# Substitutions in a minibinder directed at a threonine transporter

The surface covered by the binder lay on a threonine transporter from Pseudomonadota, whose sequence here may represent a single domain. It consisted of hydrophobic and polar side chains from several helices, bordered by the N-terminal loop and a short, serine-rich loop. The binder was a helical miniprotein of 94 residues.

Target sequence: MSQEHKPITFNSPLEAGIRAVSILGAAYPQTYDLQRLVAFDYLLVHTGDIGGPDNLHPPTPMRSAELLVRRKLVEQSLLLMMTRDLVEREVTSEGIKYGAGENAATFLSSVSSNYLLSLKDRAVWLVENYW

Starting binder sequence: SKEIKEAGKKIKEILKKLADILDKIKEEFEKEFNANGDDAIDKFVDIVEHPENTSEDVFNRQFAQLELVLFLYSKKLLKEFQKYAQKFEKAAFN

This is the structural model for those sequences.
């Protein structure tokens, strides 16, 4: 006998992928490296901490282990979104960069959940007000 | 309530069709994405069956994941899902 029911967990690779697509969609045609996307993933849902709209996620301690987990999650999510043309990866002289893929705008225009609508608004705010 | 039960039933019907689509696709497709899609389906069904164990914030974060999966496989089911997910949200959390 095993526990079939797990507690609902946050920050799945799909959820992190949605946040990455929201950021890259708002930034298009700009591209970002992984380090910036990891930082933006955190800031996107904590915009209230930097003078923007209210936070979407509760505060998270920024310890070394937490940063490593976030980096791995964002990297995994980017790879998943690349397989669906939501994210595009470029190899440049400055390193690997990521941008919105061919399907990103269509996906973002088709959403109606409050979480995704809130992510879209905050992504625009973040890109416009924070380099 | 009757509204919660009815919307929940429709959501489960939509998600069963999505699960069938994932099973019927015969092309090479990425097992990792599909596994995450199946997990998102299971979690959303649990929310619909036990709304007392969740919140509107949890619901909306899971709703967003299903929007991604449905967008990729059936835009018709996406629109239908959004309709009933919004009805469920209003009935269960307002």
């Amino acid at each position: 006998m095993s526990q079939e029911h797990k507690p609902i967990t946050f920050n799945s690779p799909l959820e992190a992928g949605i946040r990455a697509v929201s950021i890259l969609g708002a930034a298009y045609p700009q591209t970002y490296d992984l380090q910036r996307l990891v930082a933006f993933d955190y800031l996107l849902v904590h915009t209230g901490d930097i003078g923007g709209p209210d936070n979407l996620h509760p505060p998270t301690p920024m310890r070394s282990a937490e940063l490593l987990v976030r980096r791995k999650l964002v990297e995994q999510s980017l790879l998943l979104m690349m397989t669906r043309d939501l994210v595009e990866r470029e190899v440049t002289s400055e390193g690997i960069k990521y941008g919105a893929g061919e399907n990103a705008a269509t996906f973002l225009s088709s959403v109606s959940s409050n979480y995704l609508l809130s992510l879209k608004d905050r992504a625009v705010w973040l890109v416009e007000n924070y380099w | 309530s009757k509204e919660i039960k009815e919307a929940g039933k429709k959501i489960k019907e939509i998600l069963k069709k999505l699960a069938d689509i994932l099973d019927k696709i015969k092309e090479e497709f990425e097992k990792e994405f599909n596994a995450n899609g199946d997990d998102a389906i299971d979690k959303f069904v649990d929310i619909v069956e036990h709304p007392e164990n969740t919140s509107e914030d949890v619901f909306n974060r899971q709703f967003a994941q299903l929007e991604l999966v449905l967008f990729l496989y059936s835009k018709k089911l996406l629109k239908e899902f959004q309709k009933y997910a919004q009805k469920f949200e209003k009935a269960a959390f307002n």

In the starting complex, the binder's third helix lay against target Leu14, Ile18, Phe107, Tyr115 and Leu116. Its second helix met the target's N-terminal region and the stretch from Gln76 to Arg84, while its fourth approached target Ser110, Ser112 and Asn114. All structures and binding outcomes described here were computed, and none was measured. Each mutant was compared with the working design, meaning the best-ranked sequence up to that point.

## 1. Alanine 64 to tryptophan

Mutating alanine 64 to tryptophan in the binder's third helix caused a large predicted loss of affinity. The methyl group of Ala64 had rested against target Tyr115 and Leu116, whereas the mutant could not be placed reliably on the target. No new contacts could therefore be assigned, but the indole ring was probably too large for so close an approach. Ala64 was retained.

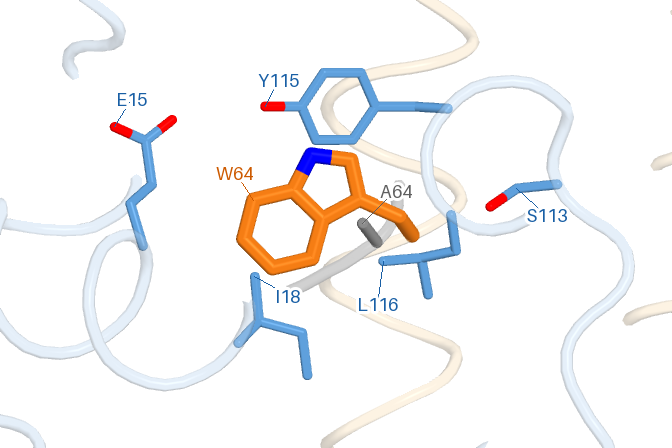
Binder alanine 64 (gray) to tryptophan (orange), with target Glu15, Ile18, Ser113, Tyr115 and Leu116 in blue. Here and below, any dashes link polar atoms that lie close in one sampled model; only those that persist from model to model count as bonds in the text.

## 2. Alanine 64 to leucine

With alanine 64 changed to leucine, predicted affinity was lower. Leu64 still touched target Tyr115 and Leu116 and also reached Ile18, Val111 and Ser113. Elsewhere, binder Phe71 gained contact with target Ser110, but binder Lys43 and Asn60 lost their hydrogen bonds to target Thr9 and the Asn114 backbone, and binder Ile47 left target Ile8. The added bulk may have shifted the binder, exchanging established interactions for local packing. The mutation was not kept.

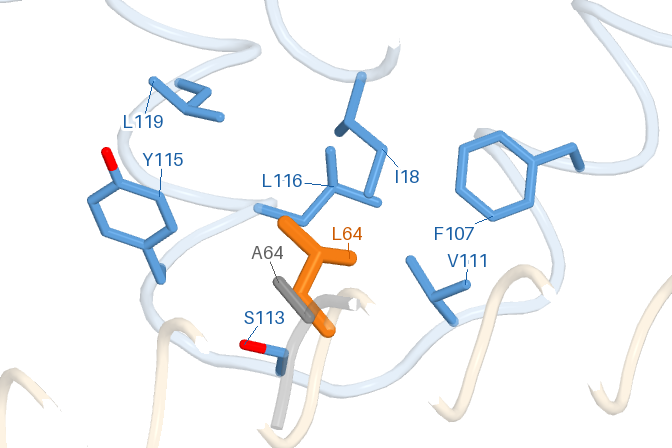
Binder alanine 64 to leucine, among target residues including Ile18, Val111, Ser113, Tyr115 and Leu116.

## 3. Arginine 61 to lysine

The calculation disfavored arginine 61 to lysine, also in the third helix. Arg61 had lain against target Phe10, Glu15, His57 and Tyr115, forming a salt bridge with Glu15 and a hydrogen bond to His57. Lys61 touched only Tyr115. Binder Lys43 and Ile47 also lost their contacts with the target's N-terminal loop, although binder Gln65 and Leu72 reached target Ile18 and Leu86, respectively. Positive charge alone appeared unable to replace the flat guanidinium group, which can donate hydrogen bonds in several directions, and arginine stayed.

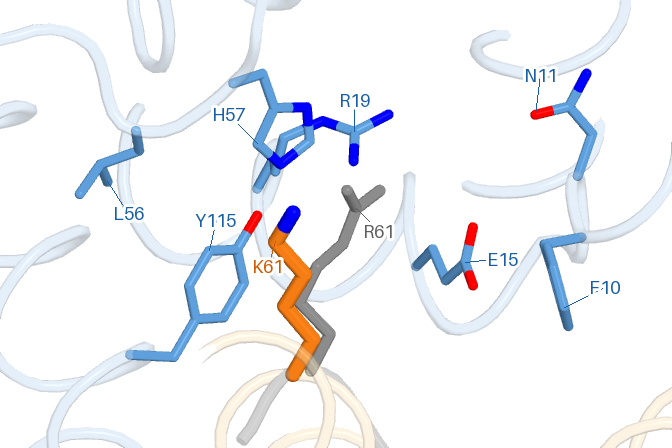
Binder arginine 61 to lysine, with target Phe10, Glu15, Arg19, His57 and Tyr115.

## 4. Asparagine 36 to aspartate

Asparagine 36 to aspartate, in the second helix, was predicted to be advantageous and entered the working design. Both side chains lay against target Leu14, and the only other difference was the loss of the hydrogen bond from binder Lys43 to target Thr9. These contacts did not explain the gain. Since the two residues are nearly identical in shape, the added negative charge may have been responsible.

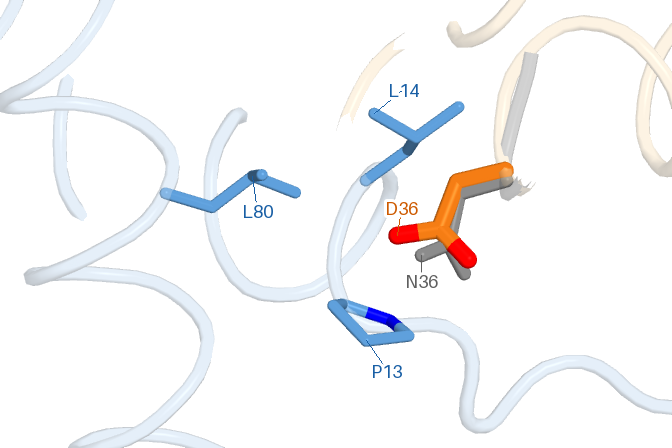
Binder asparagine 36 to aspartate, beside target Pro13, Leu14 and Leu80.

## 5. Aspartate 36 to leucine

Changing the new aspartate 36 to leucine lowered predicted affinity. Leu36 preserved the contact with target Leu14 and added one with Pro13, so the loss came despite wider hydrophobic contact. The position seemed to suit a short carboxylate even beside nonpolar neighbors, and Asp36 remained.

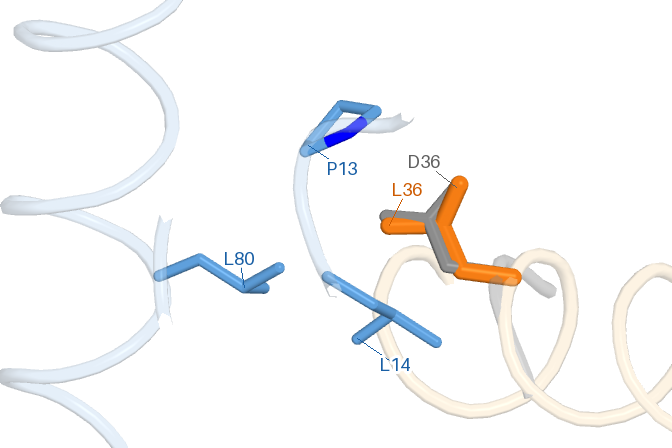
Binder aspartate 36 to leucine, beside target Pro13, Leu14 and Leu80.

## 6. Arginine 61 to methionine

Arginine 61 to methionine was predicted to be damaging. In the working design, Arg61 formed the salt bridge with target Glu15 and a hydrogen bond to the Phe10 backbone, while also touching His57 and Tyr115. Methionine, like lysine, kept only the Tyr115 contact. Neither removing a positive charge near target Arg19 nor a new hydrogen bond from binder Gln65 to target Glu15 appeared to compensate, and the mutant was set aside.

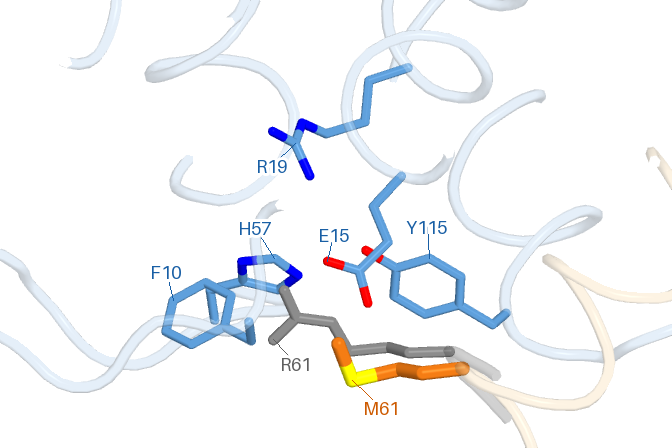
Binder arginine 61 to methionine, with target Phe10, Glu15, Arg19, His57 and Tyr115.

## 7. Leucine 78 to serine

In the fourth helix, leucine 78 to serine gave a much lower predicted affinity. Leu78 had only grazed target Ser110, and Ser78 made no consistent contact with the target. Binder Gln86 lost its hydrogen bond to target Ser112, while binder Val58 gained contact with target Ile8. These changes hardly accounted for so large an effect. Leucine may instead have supported the packing of the binder's own helices, and it was kept.

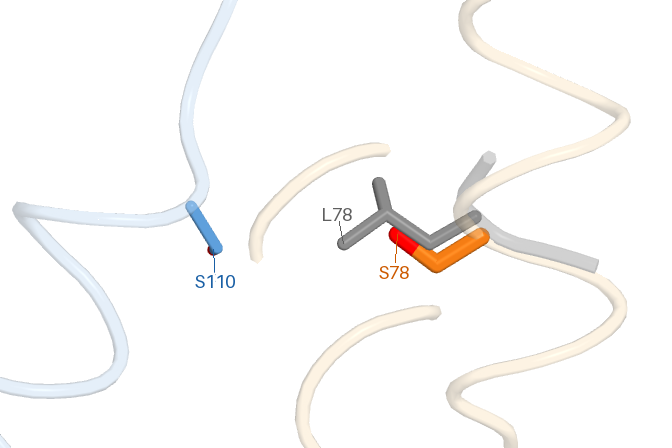
Binder leucine 78 to serine, near target Ser110.

## 8. Lysine 43 to glutamate

Lysine 43 to glutamate, a charge reversal in the second helix, was predicted to be tolerated, with little change either way. Lys43 had only brushed target Thr9. Glu43 lay along target Lys6, Ile8 and Thr9 and hydrogen-bonded to both the backbone and side chain of Thr9. Such bonds may add little on a loop where water can compete for them. The working design kept lysine.

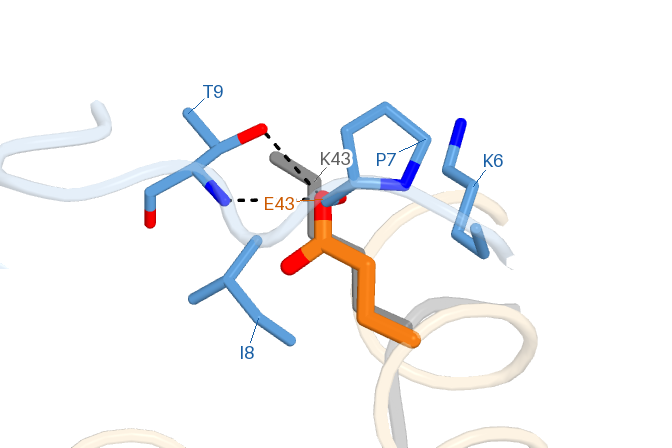
Binder lysine 43 to glutamate, alongside target Lys6, Pro7, Ile8 and Thr9.

## 9. Glutamate 30 to serine

Mutation of glutamate 30 to serine, in the second helix, brought a predicted gain and was carried forward. Glu30 had formed a salt bridge with target Arg84 in the working design, whereas Ser30 scarcely reached that residue. The lost pairing did not explain the improvement. One possibility was that a smaller side chain left more room for Arg84, which other binder residues also approached.

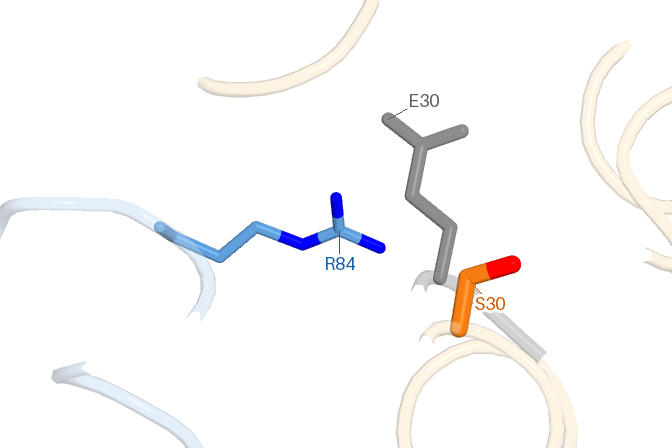
Binder glutamate 30 to serine, next to target Arg84.

## 10. Glutamate 67 to threonine

Glutamate 67 to threonine, in the third helix, was strongly disfavored by the calculation. Glu67 had hydrogen-bonded to the backbones and side chains of target Ser112 and Ser113. Thr67 touched target Val111 and Leu116 but made none of these bonds, presumably because its short, neutral side chain could not stand in for an extended carboxylate. Binder Asn60 also moved from target Asn114 to Tyr115. New bonds from binder Gln82 and Gln86 to the target Ser112 backbone were apparently insufficient, and Glu67 was retained.

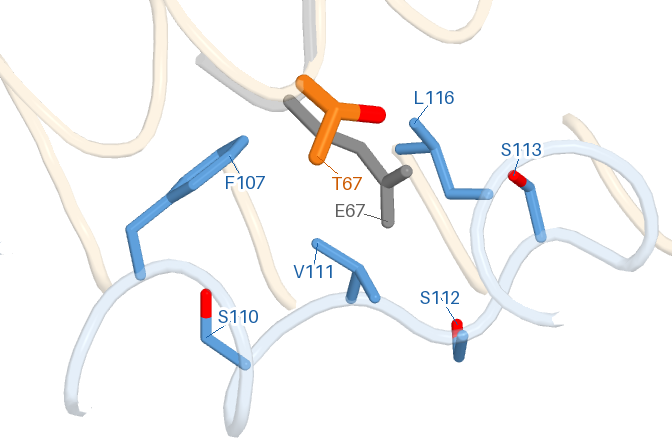
Binder glutamate 67 to threonine, with target Val111, Ser112, Ser113 and Leu116.

## 11. Glutamine 86 to histidine

Glutamine 86 to histidine, in the fourth helix, left predicted affinity essentially unchanged. His86 preserved the hydrogen bond to the side chain of target Ser112, added another to its backbone and rested against it. Binder Glu67, however, lost its bond to that serine's side chain. The changes may have offset one another, and histidine was not adopted.

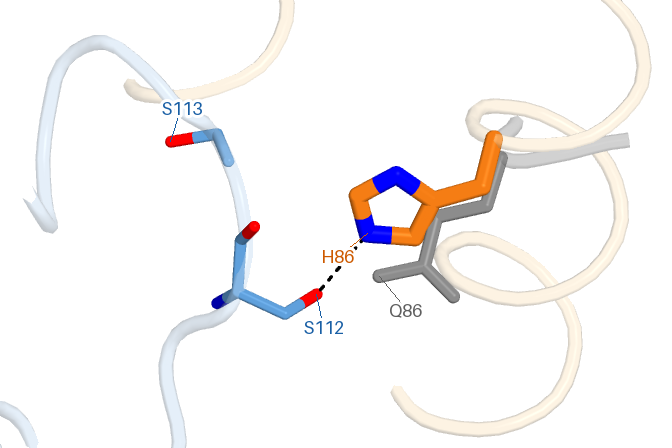
Binder glutamine 86 to histidine, near target Ser112 and Ser113.

## 12. Leucine 72 to valine

When leucine 72 in the third helix was mutated to valine, predicted affinity was higher, and Val72 joined the working design. Both residues lay against target Arg84, but in the mutant binder Leu68 regained a contact with target Leu14 that had been present in the starting complex. The shorter side chain may have let the helix settle more closely on the target's hydrophobic surface.

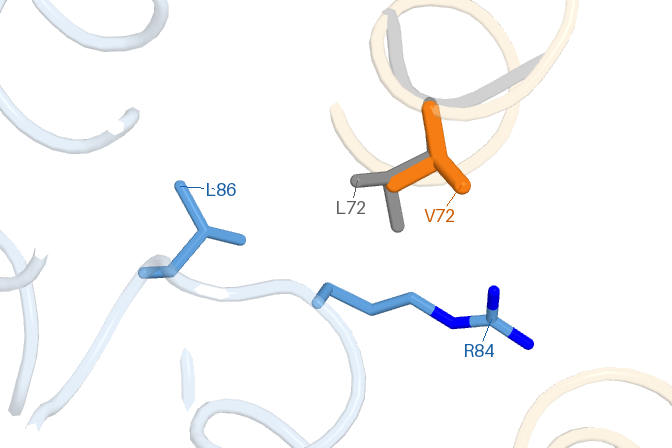
Binder leucine 72 to valine, beside target Arg84 and Leu86.

## 13. Phenylalanine 29 to glutamate

The calculation was indifferent to phenylalanine 29 to glutamate in the second helix. Phe29 had made only glancing contact with target Thr83 and Arg84. Glu29 rested against Thr83 without forming a salt bridge to Arg84. The similar ranking of such different side chains suggested a peripheral position, and phenylalanine was left in place.

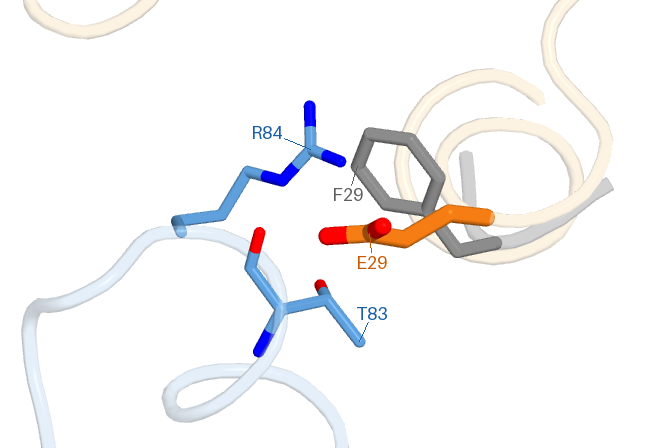
Binder phenylalanine 29 to glutamate, near target Thr83 and Arg84.

## 14. Glutamate 32 to aspartate

Shortening glutamate 32 to aspartate, in the same helix, produced no appreciable predicted gain or loss. Glu32 had hydrogen-bonded to target Gln76 and lain against Leu80, while Asp32 lost the bond and hardly reached Leu80. Those interactions therefore seemed to contribute little. The working design was unaltered.

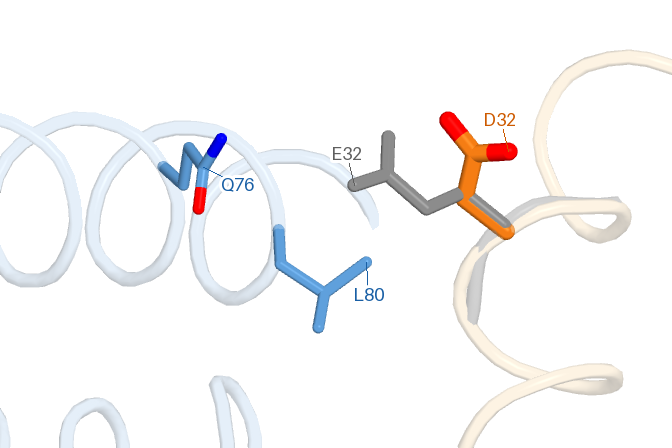
Binder glutamate 32 to aspartate, with target Gln76 and Leu80.

## 15. Glutamate 67 to aspartate

Glutamate 67 to aspartate resulted in a predicted loss. Asp67 still touched target Val111 and bonded to the backbones of Ser112 and Ser113 and the Ser113 hydroxyl. It gave up the bond to the Ser112 hydroxyl and the packing against target Ser113 and Leu116, although binder Gln82 now rested on Ser112. The penalty was smaller than with threonine, suggesting that both the carboxylate and its reach mattered. Glutamate stayed.

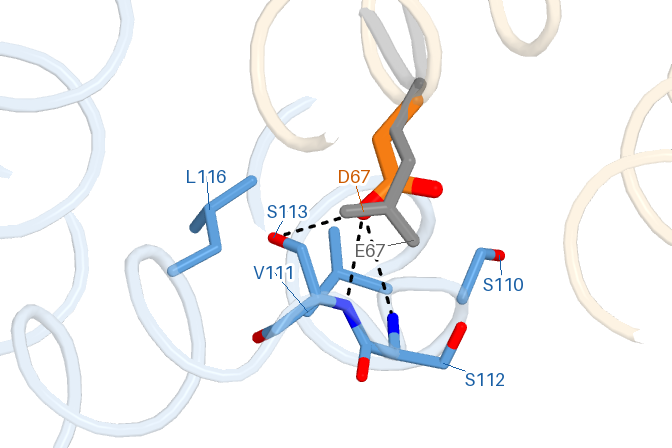
Binder glutamate 67 to aspartate, with target Ser110, Val111, Ser112, Ser113 and Leu116.

## 16. Serine 30 to tryptophan

Serine 30 to tryptophan was predicted to be highly damaging and was rejected. Ser30 by now formed a hydrogen bond with target Arg84. Trp30 replaced it with packing against target Thr83 and Arg84, and binder Tyr73 also came to lie against that arginine. Together with the ranking of serine above glutamate, this suggested that bulk at position 30 crowded the site.

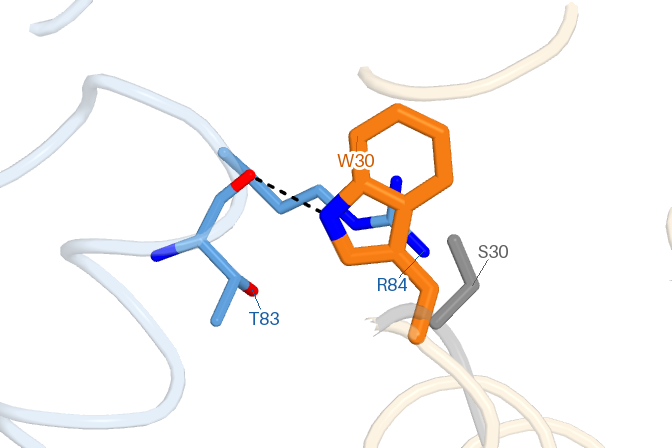
Binder serine 30 to tryptophan, next to target Thr83 and Arg84.

## The resulting design and the preferences of the target

The best design combined asparagine 36 to aspartate, glutamate 30 to serine and leucine 72 to valine. Its predicted affinity was much higher than that of the starting sequence, and its interface was modelled with confidence.

Final binder sequence: SKEIKEAGKKIKEILKKLADILDKIKEEFSKEFNADGDDAIDKFVDIVEHPENTSEDVFNRQFAQLELVLFVYSKKLLKEFQKYAQKFEKAAFN

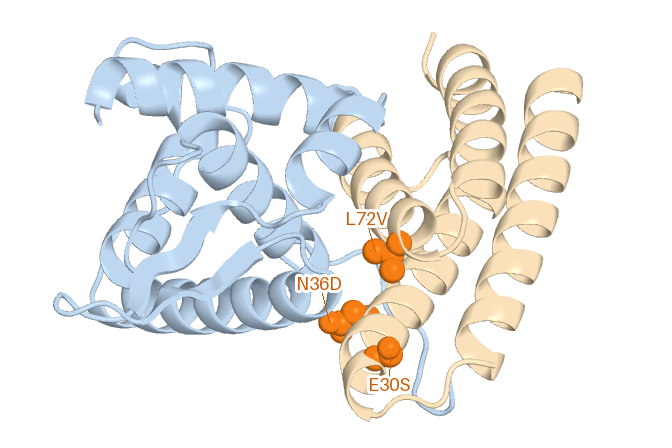
The final complex, with the target in pale blue, the binder in pale orange and the side chains of binder Ser30, Asp36 and Val72 as orange spheres.

The predictions favored an interface carried by the binder's third helix: arginine at 61 to pair with target Glu15, a small alanine at 64 against target Tyr115 and Leu116, and glutamate at 67 to bond with target Ser112 and Ser113. Binder Phe33, Leu68 and Phe71 supplied hydrophobic contacts, although they were never varied. Around target Arg84, the calculation preferred compact binder residues, serine at 30 and valine at 72, and beside target Leu14 it preferred aspartate at 36.

The mutations tried at binder positions 29, 32, 43 and 86 made little predicted difference, even when they added hydrogen bonds. What the predictions argued against was bulk at 30 or 64, leucine at 36, lysine or methionine at 61, a shorter side chain at 67, and a small polar residue in place of Leu78, despite its marginal contact with the target.